A nanobody against an Alteromonadaceae amino acid-binding ACT domain-containing protein

The starting design is a nanobody (VHH) that lies across the strands and neighbouring loops of an amino acid-binding ACT domain-containing protein from Alteromonadaceae. All structures and binding effects described here are computed, not measured.

Target sequence, possibly a single domain of the protein: MTHTINLIAQSRPETMERVLRVVRHRGFALNAVEMKNCDQSNTVNIQLTVSGERPISNLEHQLKKLYDVTELELNSALSQSAVAMNA

Starting binder: QVKLQESGGGLVQPGESLTLSCAVSVRSGRIFSMGWYRQAPGKQREMVASIGSRVGTKYLDSVKGRFTVSRDNTKNTVKLQMNSLKPEDTAIYYCNAYINTGTGIDQYWGQGTQVTVSS

Here is the predicted structure of the unmutated complex.
Amino acid sequence: MTHTINLIAQSRPETMERVLRVVRHRGFALNAVEMKNCDQSNTVNIQLTVSGERPISNLEHQLKKLYDVTELELNSALSQSAVAMNA
Amino acid sequence: QVKLQESGGGLVQPGESLTLSCAVSVRSGRIFSMGWYRQAPGKQREMVASIGSRVGTKYLDSVKGRFTVSRDNTKNTVKLQMNSLKPEDTAIYYCNAYINTGTGIDQYWGQGTQVTVSS
Repeated sequence: MTHTINLIAQSRPETMERVLRVVRHRGFALNAVEMKNCDQSNTVNIQLTVSGERPISNLEHQLKKLYDVTELELNSALSQSAVAMNA
Repeated sequence: QVKLQESGGGLVQPGESLTLSCAVSVRSGRIFSMGWYRQAPGKQREMVASIGSRVGTKYLDSVKGRFTVSRDNTKNTVKLQMNSLKPEDTAIYYCNAYINTGTGIDQYWGQGTQVTVSS
């Protein structure tokens, strides 16, 4: 099953490594990563596309606990575009 | 189409309190998180507090226990209660929000409100 996760985090040297480590430790395959920096606030928007058979809530729960992560949104499989509406 | 407006700043003495408020006006979109940053003269803007619907609250270590961020979802308002203020808290405080208006999640800022803690 494929999931898209949007993260908002403070941009520190270790931030992306910590995010990716959590994905691996929770047993998800990483299919894609997109990253957009905002220099004004020193933050980063990270979009992860992951796949796996384990409950996605385990990954979500651990990502929430990362010190630098200030918000996340989970969009489940079959999203046809990045403009999918939040309802 | 997105507007953020801060209020509540001012001049106070050390140990006093202030409450900052920010009203977020958005015609179409979903607010993912809201928060407060500050910038003192000659320094980089730093996150003070954030509040997200899924993550909850996060604070700068130096303000933990003194500052409290809260959100009124019915009015799209975020507040920062600042207690036990110190001279090092002197800065322009900016309201911040991450909003998905249908084309992705983008960051929006207010104009800032001055907080001055005199020694």

Numbering is sequential along each chain, not by an antibody scheme. The binder's CDR2 runs beside the target strand carrying Thr70 and Glu71 and reaches the preceding loop, while CDR1 rests on target Glu71 and Glu73. CDR3 and the framework cover a patch that includes target Asn6, Ile8, Gln40, Ser41 and Thr43. Each step makes swaps in the baseline, the best design up to that point.

Step 1. Introducing K58R+Y98F increases the binder's predicted affinity. Binder Lys58 hydrogen-bonds to the backbone of target Leu66 and Val69; arginine bonds to that of Lys64, Tyr67 and Val69 and lies against Tyr67 and Thr70. Its broad guanidinium group plausibly suits this loop's carbonyls. Binder Phe98 gives up the tyrosine's hydrogen bond to target Thr43 but packs against both Thr43 and Ile8. The swaps cannot be credited separately, and both enter the baseline.

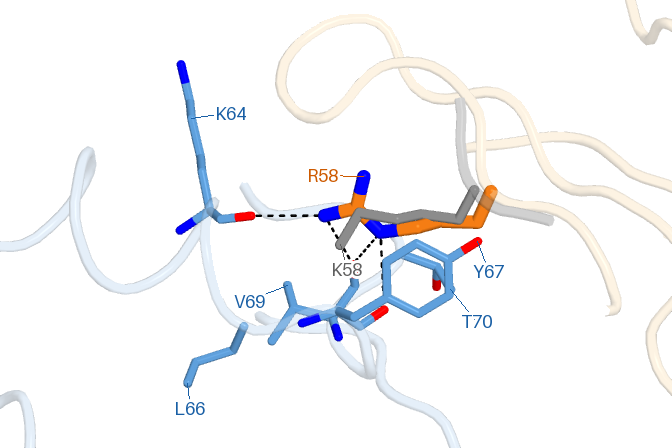
K58R beside target Lys64, Tyr67 and Val69, with the old side chain gray, the new one orange and target residues blue. Dashes in these pictures mark polar contacts in a single prediction; the description keeps to bonds found in a majority of the models.

Step 2. G52T+R54H+Y59R+F98A produces much looser predicted binding than the baseline. No reliable pose emerges, so the new contacts are unknown. The swaps remove binder Arg54's salt bridge to target Glu60 and the Phe98 ring covering target Ile8. They also add a side chain where binder Gly52 grazes target Thr70 and Glu71. Any of these could contribute.

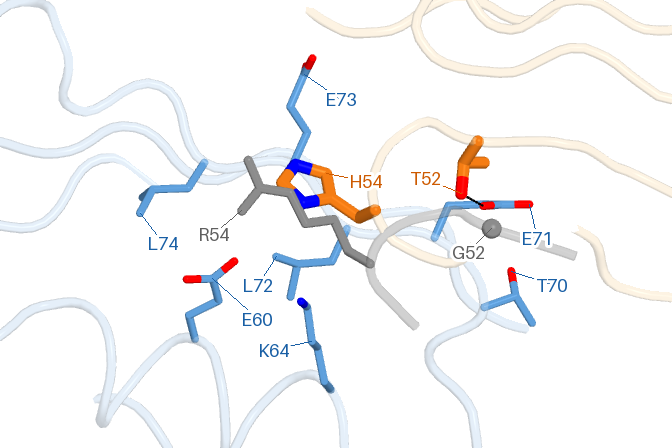
R54H and G52T with target Glu60, Thr70, Glu71 and Leu72.

Step 3. Carrying V55S+Q107H, the binder is expected to form a far weaker interaction than the baseline. The model cannot place it with confidence. In the baseline, binder Val55 rests against target Val69, Thr70 and Glu71, a surface that a small polar serine would probably cover poorly. Histidine may also fail to reproduce binder Gln107's hydrogen bond to target Ser41.

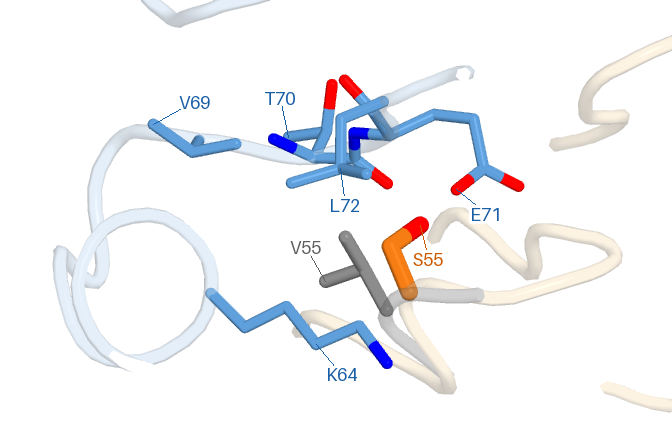
V55S near target Val69, Thr70 and Glu71, with the variant laid onto the earlier pose.

Step 4. Following G52D+F98W, the binder is predicted to bind much more weakly. Its position is again uncertain. Aspartate at binder position 52 would bring a negative charge near target Glu71, and tryptophan may be too large for the space Phe98 fills against target Ile8 and Thr43.

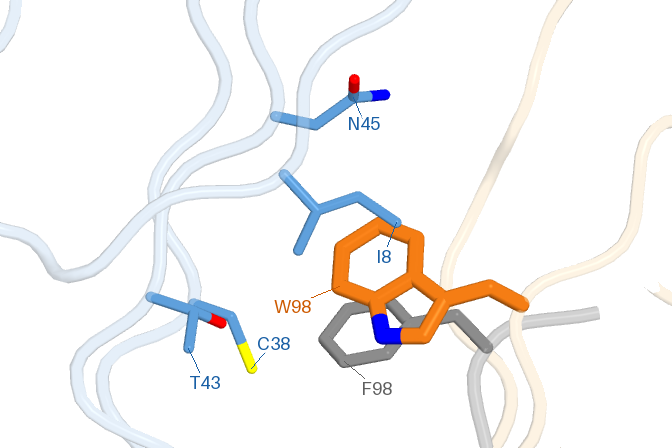
F98W with target Ile8, Cys38, Thr43 and Asn45.

Step 5. For variant G52M+V55L, computed affinity is far lower than the baseline's. There is no dependable pose to inspect. Both swaps add hydrophobic bulk to CDR2 where it meets target Thr70 and Glu71, so crowding against the strand is a possible cause.

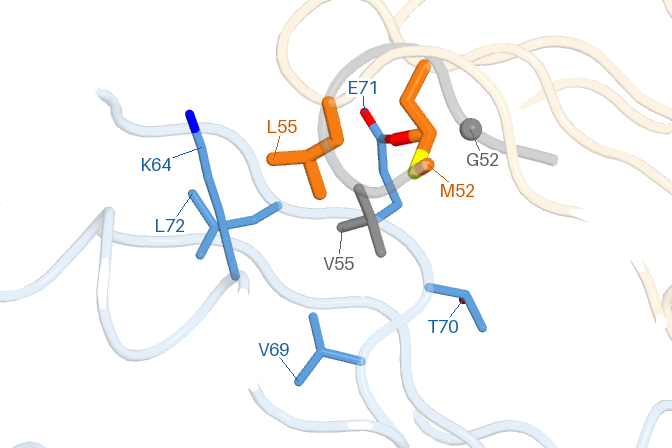
V55L and G52M beside target Val69, Thr70 and Glu71.

Step 6. Introducing F32H+G52H+R54Y+V55S decreases predicted affinity. The binder shifts on the target. Its His32 and His52 hydrogen-bond to target Glu73 and Glu71, respectively, and Tyr54 lies across Lys64 and the Thr70–Leu72 stretch. However, binder Ser55 only brushes target Thr70, and the backbone bonds from binder positions 53 to 55 to target Glu71 disappear. The new polar contacts apparently do not compensate for this loosened hold on the strand.

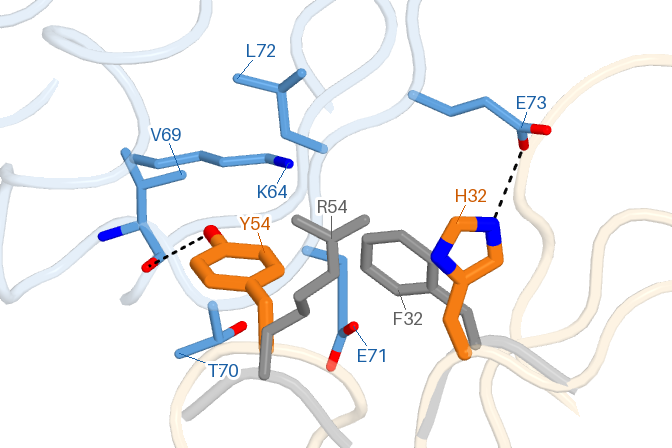
R54Y and F32H with target Lys64 and Val69 to Glu73, the old binder laid onto the new pose.

Step 7. S50Y+F98L gives much looser modelled binding than the baseline. No convincing complex forms. Binder Ser50 just reaches target Thr70, and there may be no room for a tyrosine ring. Leucine keeps binder position 98 hydrophobic but lacks the flat face that phenylalanine presents to target Ile8 and Thr43.

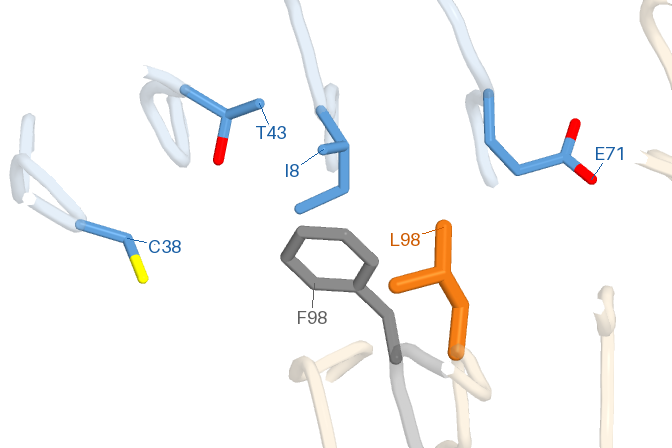
F98L with target Ile8, Cys38 and Thr43.

Step 8. With R54T+R58M, the predicted interaction is far weaker than the baseline's. The binder's placement is unresolved. Threonine cannot keep binder Arg54's salt bridge to target Glu60. Methionine approaches the length of binder Arg58, but its side chain cannot donate hydrogen bonds to the backbone of the target loop.

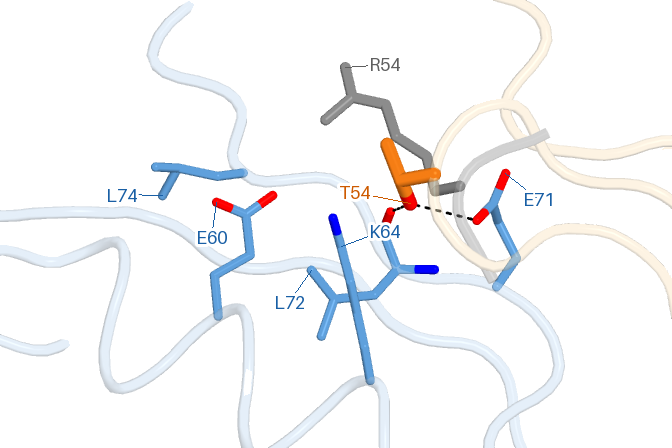
R54T with target Glu60, Lys64, Glu71 and Leu72.

Step 9. Following R54Y+T101S, the binder is expected to bind more strongly. Binder Tyr54 keeps the arginine's backbone hydrogen bonds to target Lys64 and Glu71 and packs against Lys64 and Leu72. The salt bridge to target Glu60 is gone, so it is evidently dispensable here. Binder position 101 makes no lasting contact as either residue, which makes the tyrosine the likelier contributor, although it is not isolated. Both swaps are carried forward.

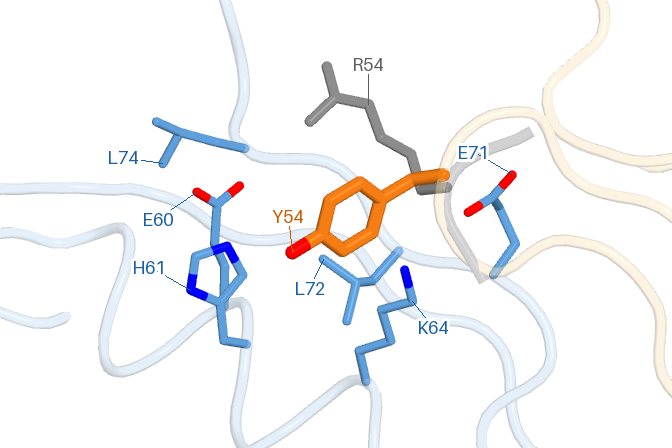
R54Y among target Glu60, Lys64, Glu71 and Leu72.

Step 10. Variant F32L+Y54D has lower predicted affinity than the baseline. Binder Phe32 spans target Asn6, Ile8 and Glu71 to Glu73, whereas leucine touches only Glu71. Binder Asp54 forms a salt bridge to target Lys64 but sits close to the like-charged Glu60, and binder Val55 loses its backbone bond to target Glu71. Charge repulsion and reduced packing are both candidate explanations.

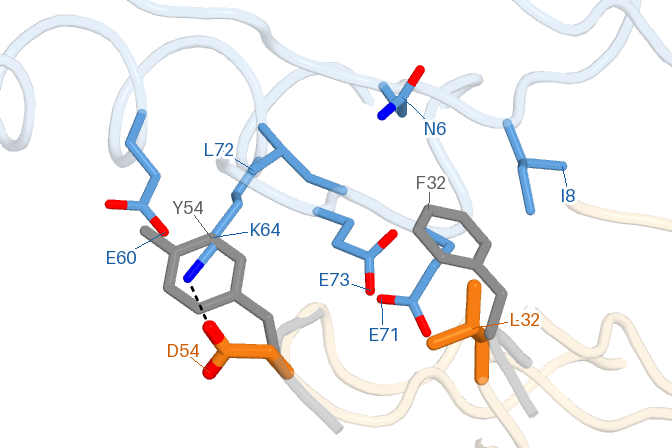
Y54D and F32L with target Ile8, Glu60, Lys64 and Glu71.

Step 11. Introducing F32L+S53R raises the computed affinity. Binder Leu32 again touches only target Glu71, and the neighbouring Ser33 gains a backbone hydrogen bond to that glutamate. Binder Arg53 retains the serine's backbone bond to target Glu71; its charge may suit this acidic strand, though no salt bridge appears. Because F32L is shared with step 10, the loss there now points toward Asp54. This variant becomes the baseline.

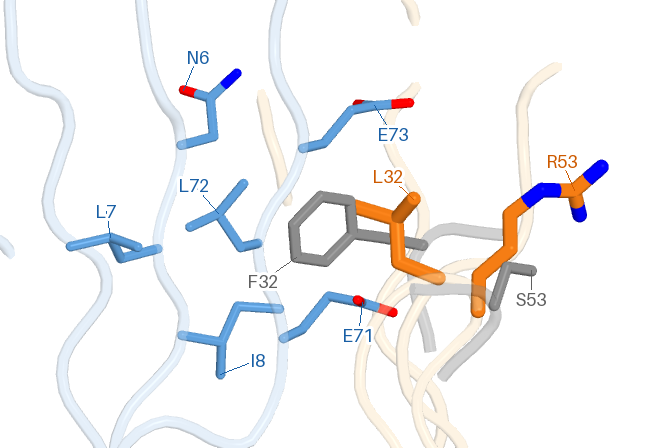
F32L and S53R with target Asn6, Ile8, Glu71 and Glu73.

Step 12. L32K+V55S produces far looser predicted binding than the baseline. The model finds no trustworthy arrangement. Lysine might seem a match for target Glu71, but it replaces a hydrophobic contact at binder position 32. Serine removes binder Val55's branched side chain from target Lys64 and Thr70 to Leu72. As in steps 3 and 6, V55S accompanies a loss without being tested alone.

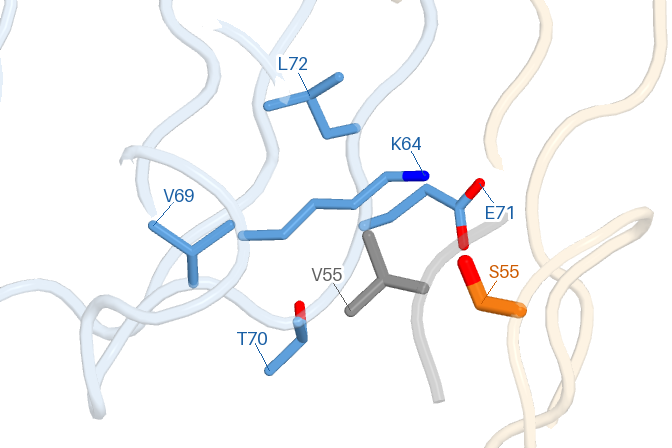
V55S with target Lys64 and Val69 to Leu72.

Step 13. Carrying Y59K+T103N, the binder forms a predicted interaction that roughly matches the baseline's. Binder position 59 bonds to target Tyr67 through its own backbone, which lysine does as tyrosine did. Position 103 has no persistent target contact before or after. The baseline is unchanged.

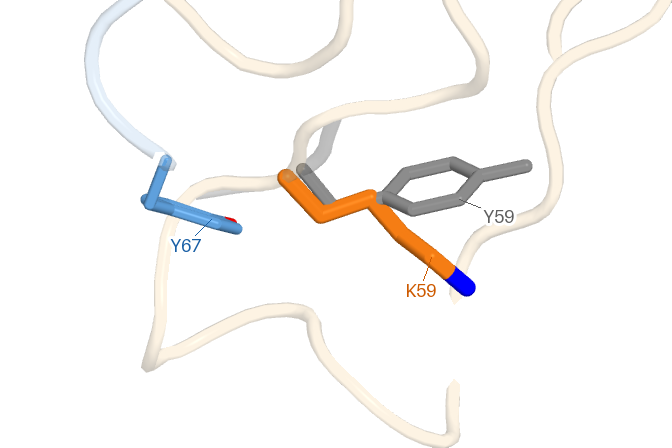
Y59K beside target Tyr67.

Step 14. Following L32F+Y59F, the binder is modelled to bind more weakly. Binder Phe32 regains its broad contact with target Asn6, Ile8 and Glu71 to Glu73, yet hydrogen bonds from binder Ser33 to target Glu71 and from binder Asn100 to target Glu73 are lost. Binder Phe59 no longer holds target Tyr67, although it has the same backbone groups. Small shifts in the loops may therefore outweigh the added packing.

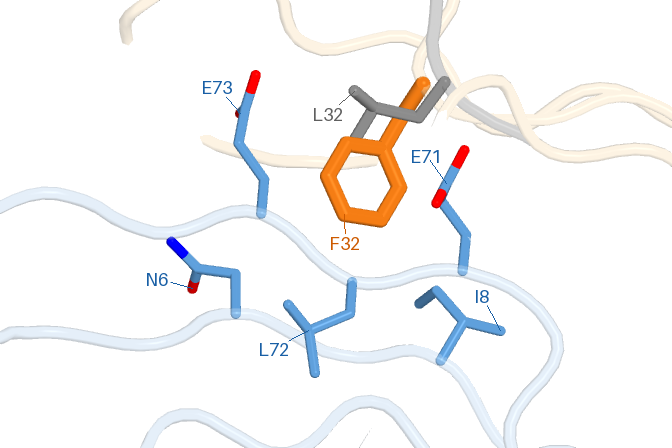
L32F with target Asn6, Ile8 and Glu71 to Glu73.

Step 15. For variant T57P+Y59K+G104S+D106K, predicted affinity is higher than the baseline's. Binder Lys59 keeps the backbone bond to target Tyr67, while Pro57, Ser104 and Lys106 make no stable target contact. Elsewhere, binder Leu32 reaches target Ile8, and binder Arg45 and Gln107 gain hydrogen bonds to target Gln40 and the Asp39 backbone, respectively; binder Val55 and Trp109 lose theirs. Proline might stiffen CDR2, but contacts at the swapped positions do not explain the gain. All the swaps are retained.

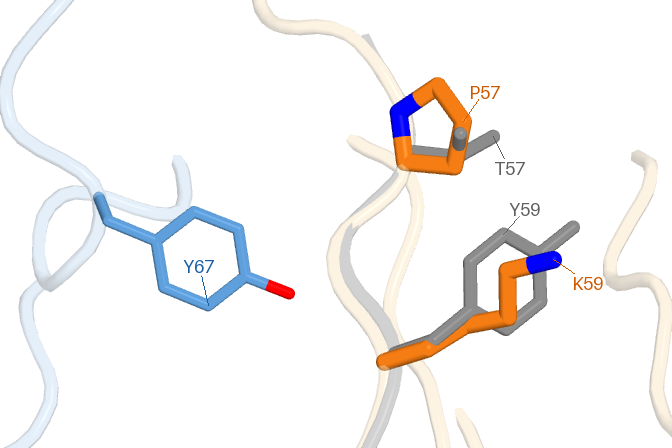
Y59K and T57P with target Tyr67.

Step 16. Introducing R30T+R58V sharply decreases predicted affinity. Binder Arg30 forms a salt bridge to target Glu73, which threonine hardly reaches. Binder Val58 still contacts target Thr70 but loses the arginine's hydrogen bonds to the backbone of Lys64, Leu66, Tyr67 and Val69. Binder Lys59's bond to target Tyr67 also disappears. Both arginines probably serve as anchors, though their contributions are not separated.

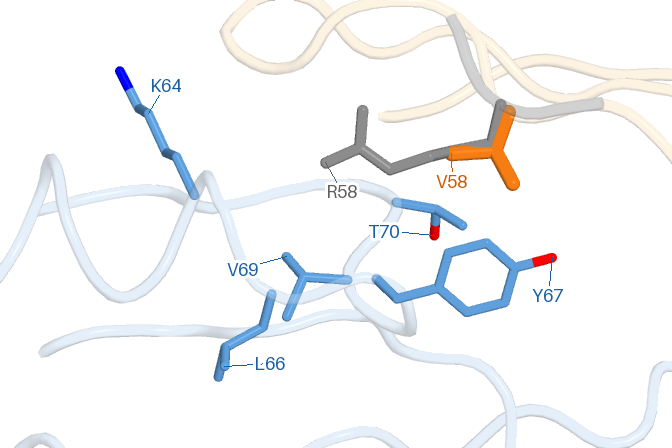
R58V with target Lys64, Leu66, Tyr67, Val69 and Thr70.

Step 17. R53N+N100Y yields much looser computed binding than the baseline. Binder Asn53 preserves the backbone bond to target Glu71 but removes a positive charge near it. Binder Tyr100 trades the asparagine's hydrogen bond to target Glu73 for packing against Leu78. Binder Leu32 and Ser33 both lose contact with target Glu71, suggesting that CDR1 is displaced from the strand.

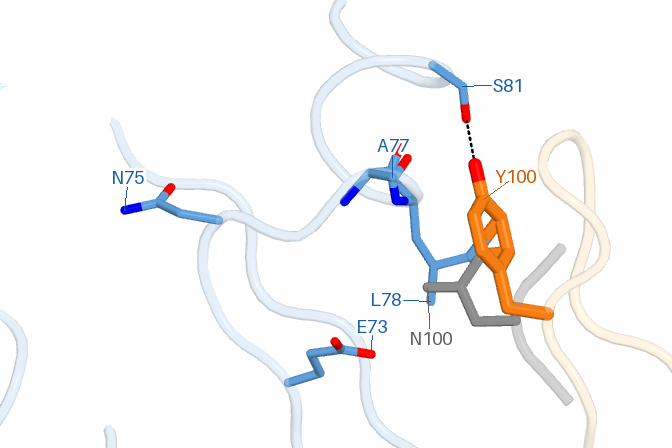
N100Y with target Glu73, Asn75 and Leu78.

The best design overall comes from step 15 and carries F32L+S53R+R54Y+T57P+K58R+Y59K+Y98F+T101S+G104S+D106K. It is predicted to bind far better than the starting design, with a confidently modelled interface.

Final binder: QVKLQESGGGLVQPGESLTLSCAVSVRSGRILSMGWYRQAPGKQREMVASIGRYVGPRKLDSVKGRFTVSRDNTKNTVKLQMNSLKPEDTAIYYCNAFINSGTSIKQYWGQGTQVTVSS

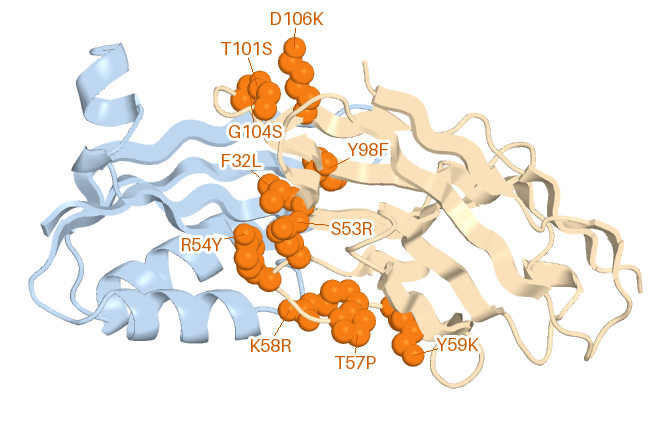
The final complex, with the target pale blue, the binder pale orange and side chains that differ from the start as orange spheres.

Since swaps always come in groups, preferences at individual positions are inferences. The predictions favor a binder that holds target Glu71 through backbone hydrogen bonds from positions 33, 53 and 54 and meets Glu73 with Arg30 and Asn100. They favor a long hydrogen-bond donor, arginine, at binder position 58 for the backbone of target Lys64 to Val69. Packing is best served by binder Tyr54 against target Leu72, compact Val55 against the strand and Phe98 against Ile8 and Thr43. Leu32 paired with Arg53 does well, while position 59 accepts tyrosine or lysine. Binder Tyr37, Arg45 and Gln107 supply polar contacts around target Asp39 to Thr43.

The predictions argue against adding bulk at binder positions 50 and 52, placing an acid at 54 near target Glu60, or using serine or leucine at 55. They also disfavor removing the donors at 30, 58 and 100, or replacing Phe98 with an aliphatic residue or a larger tryptophan.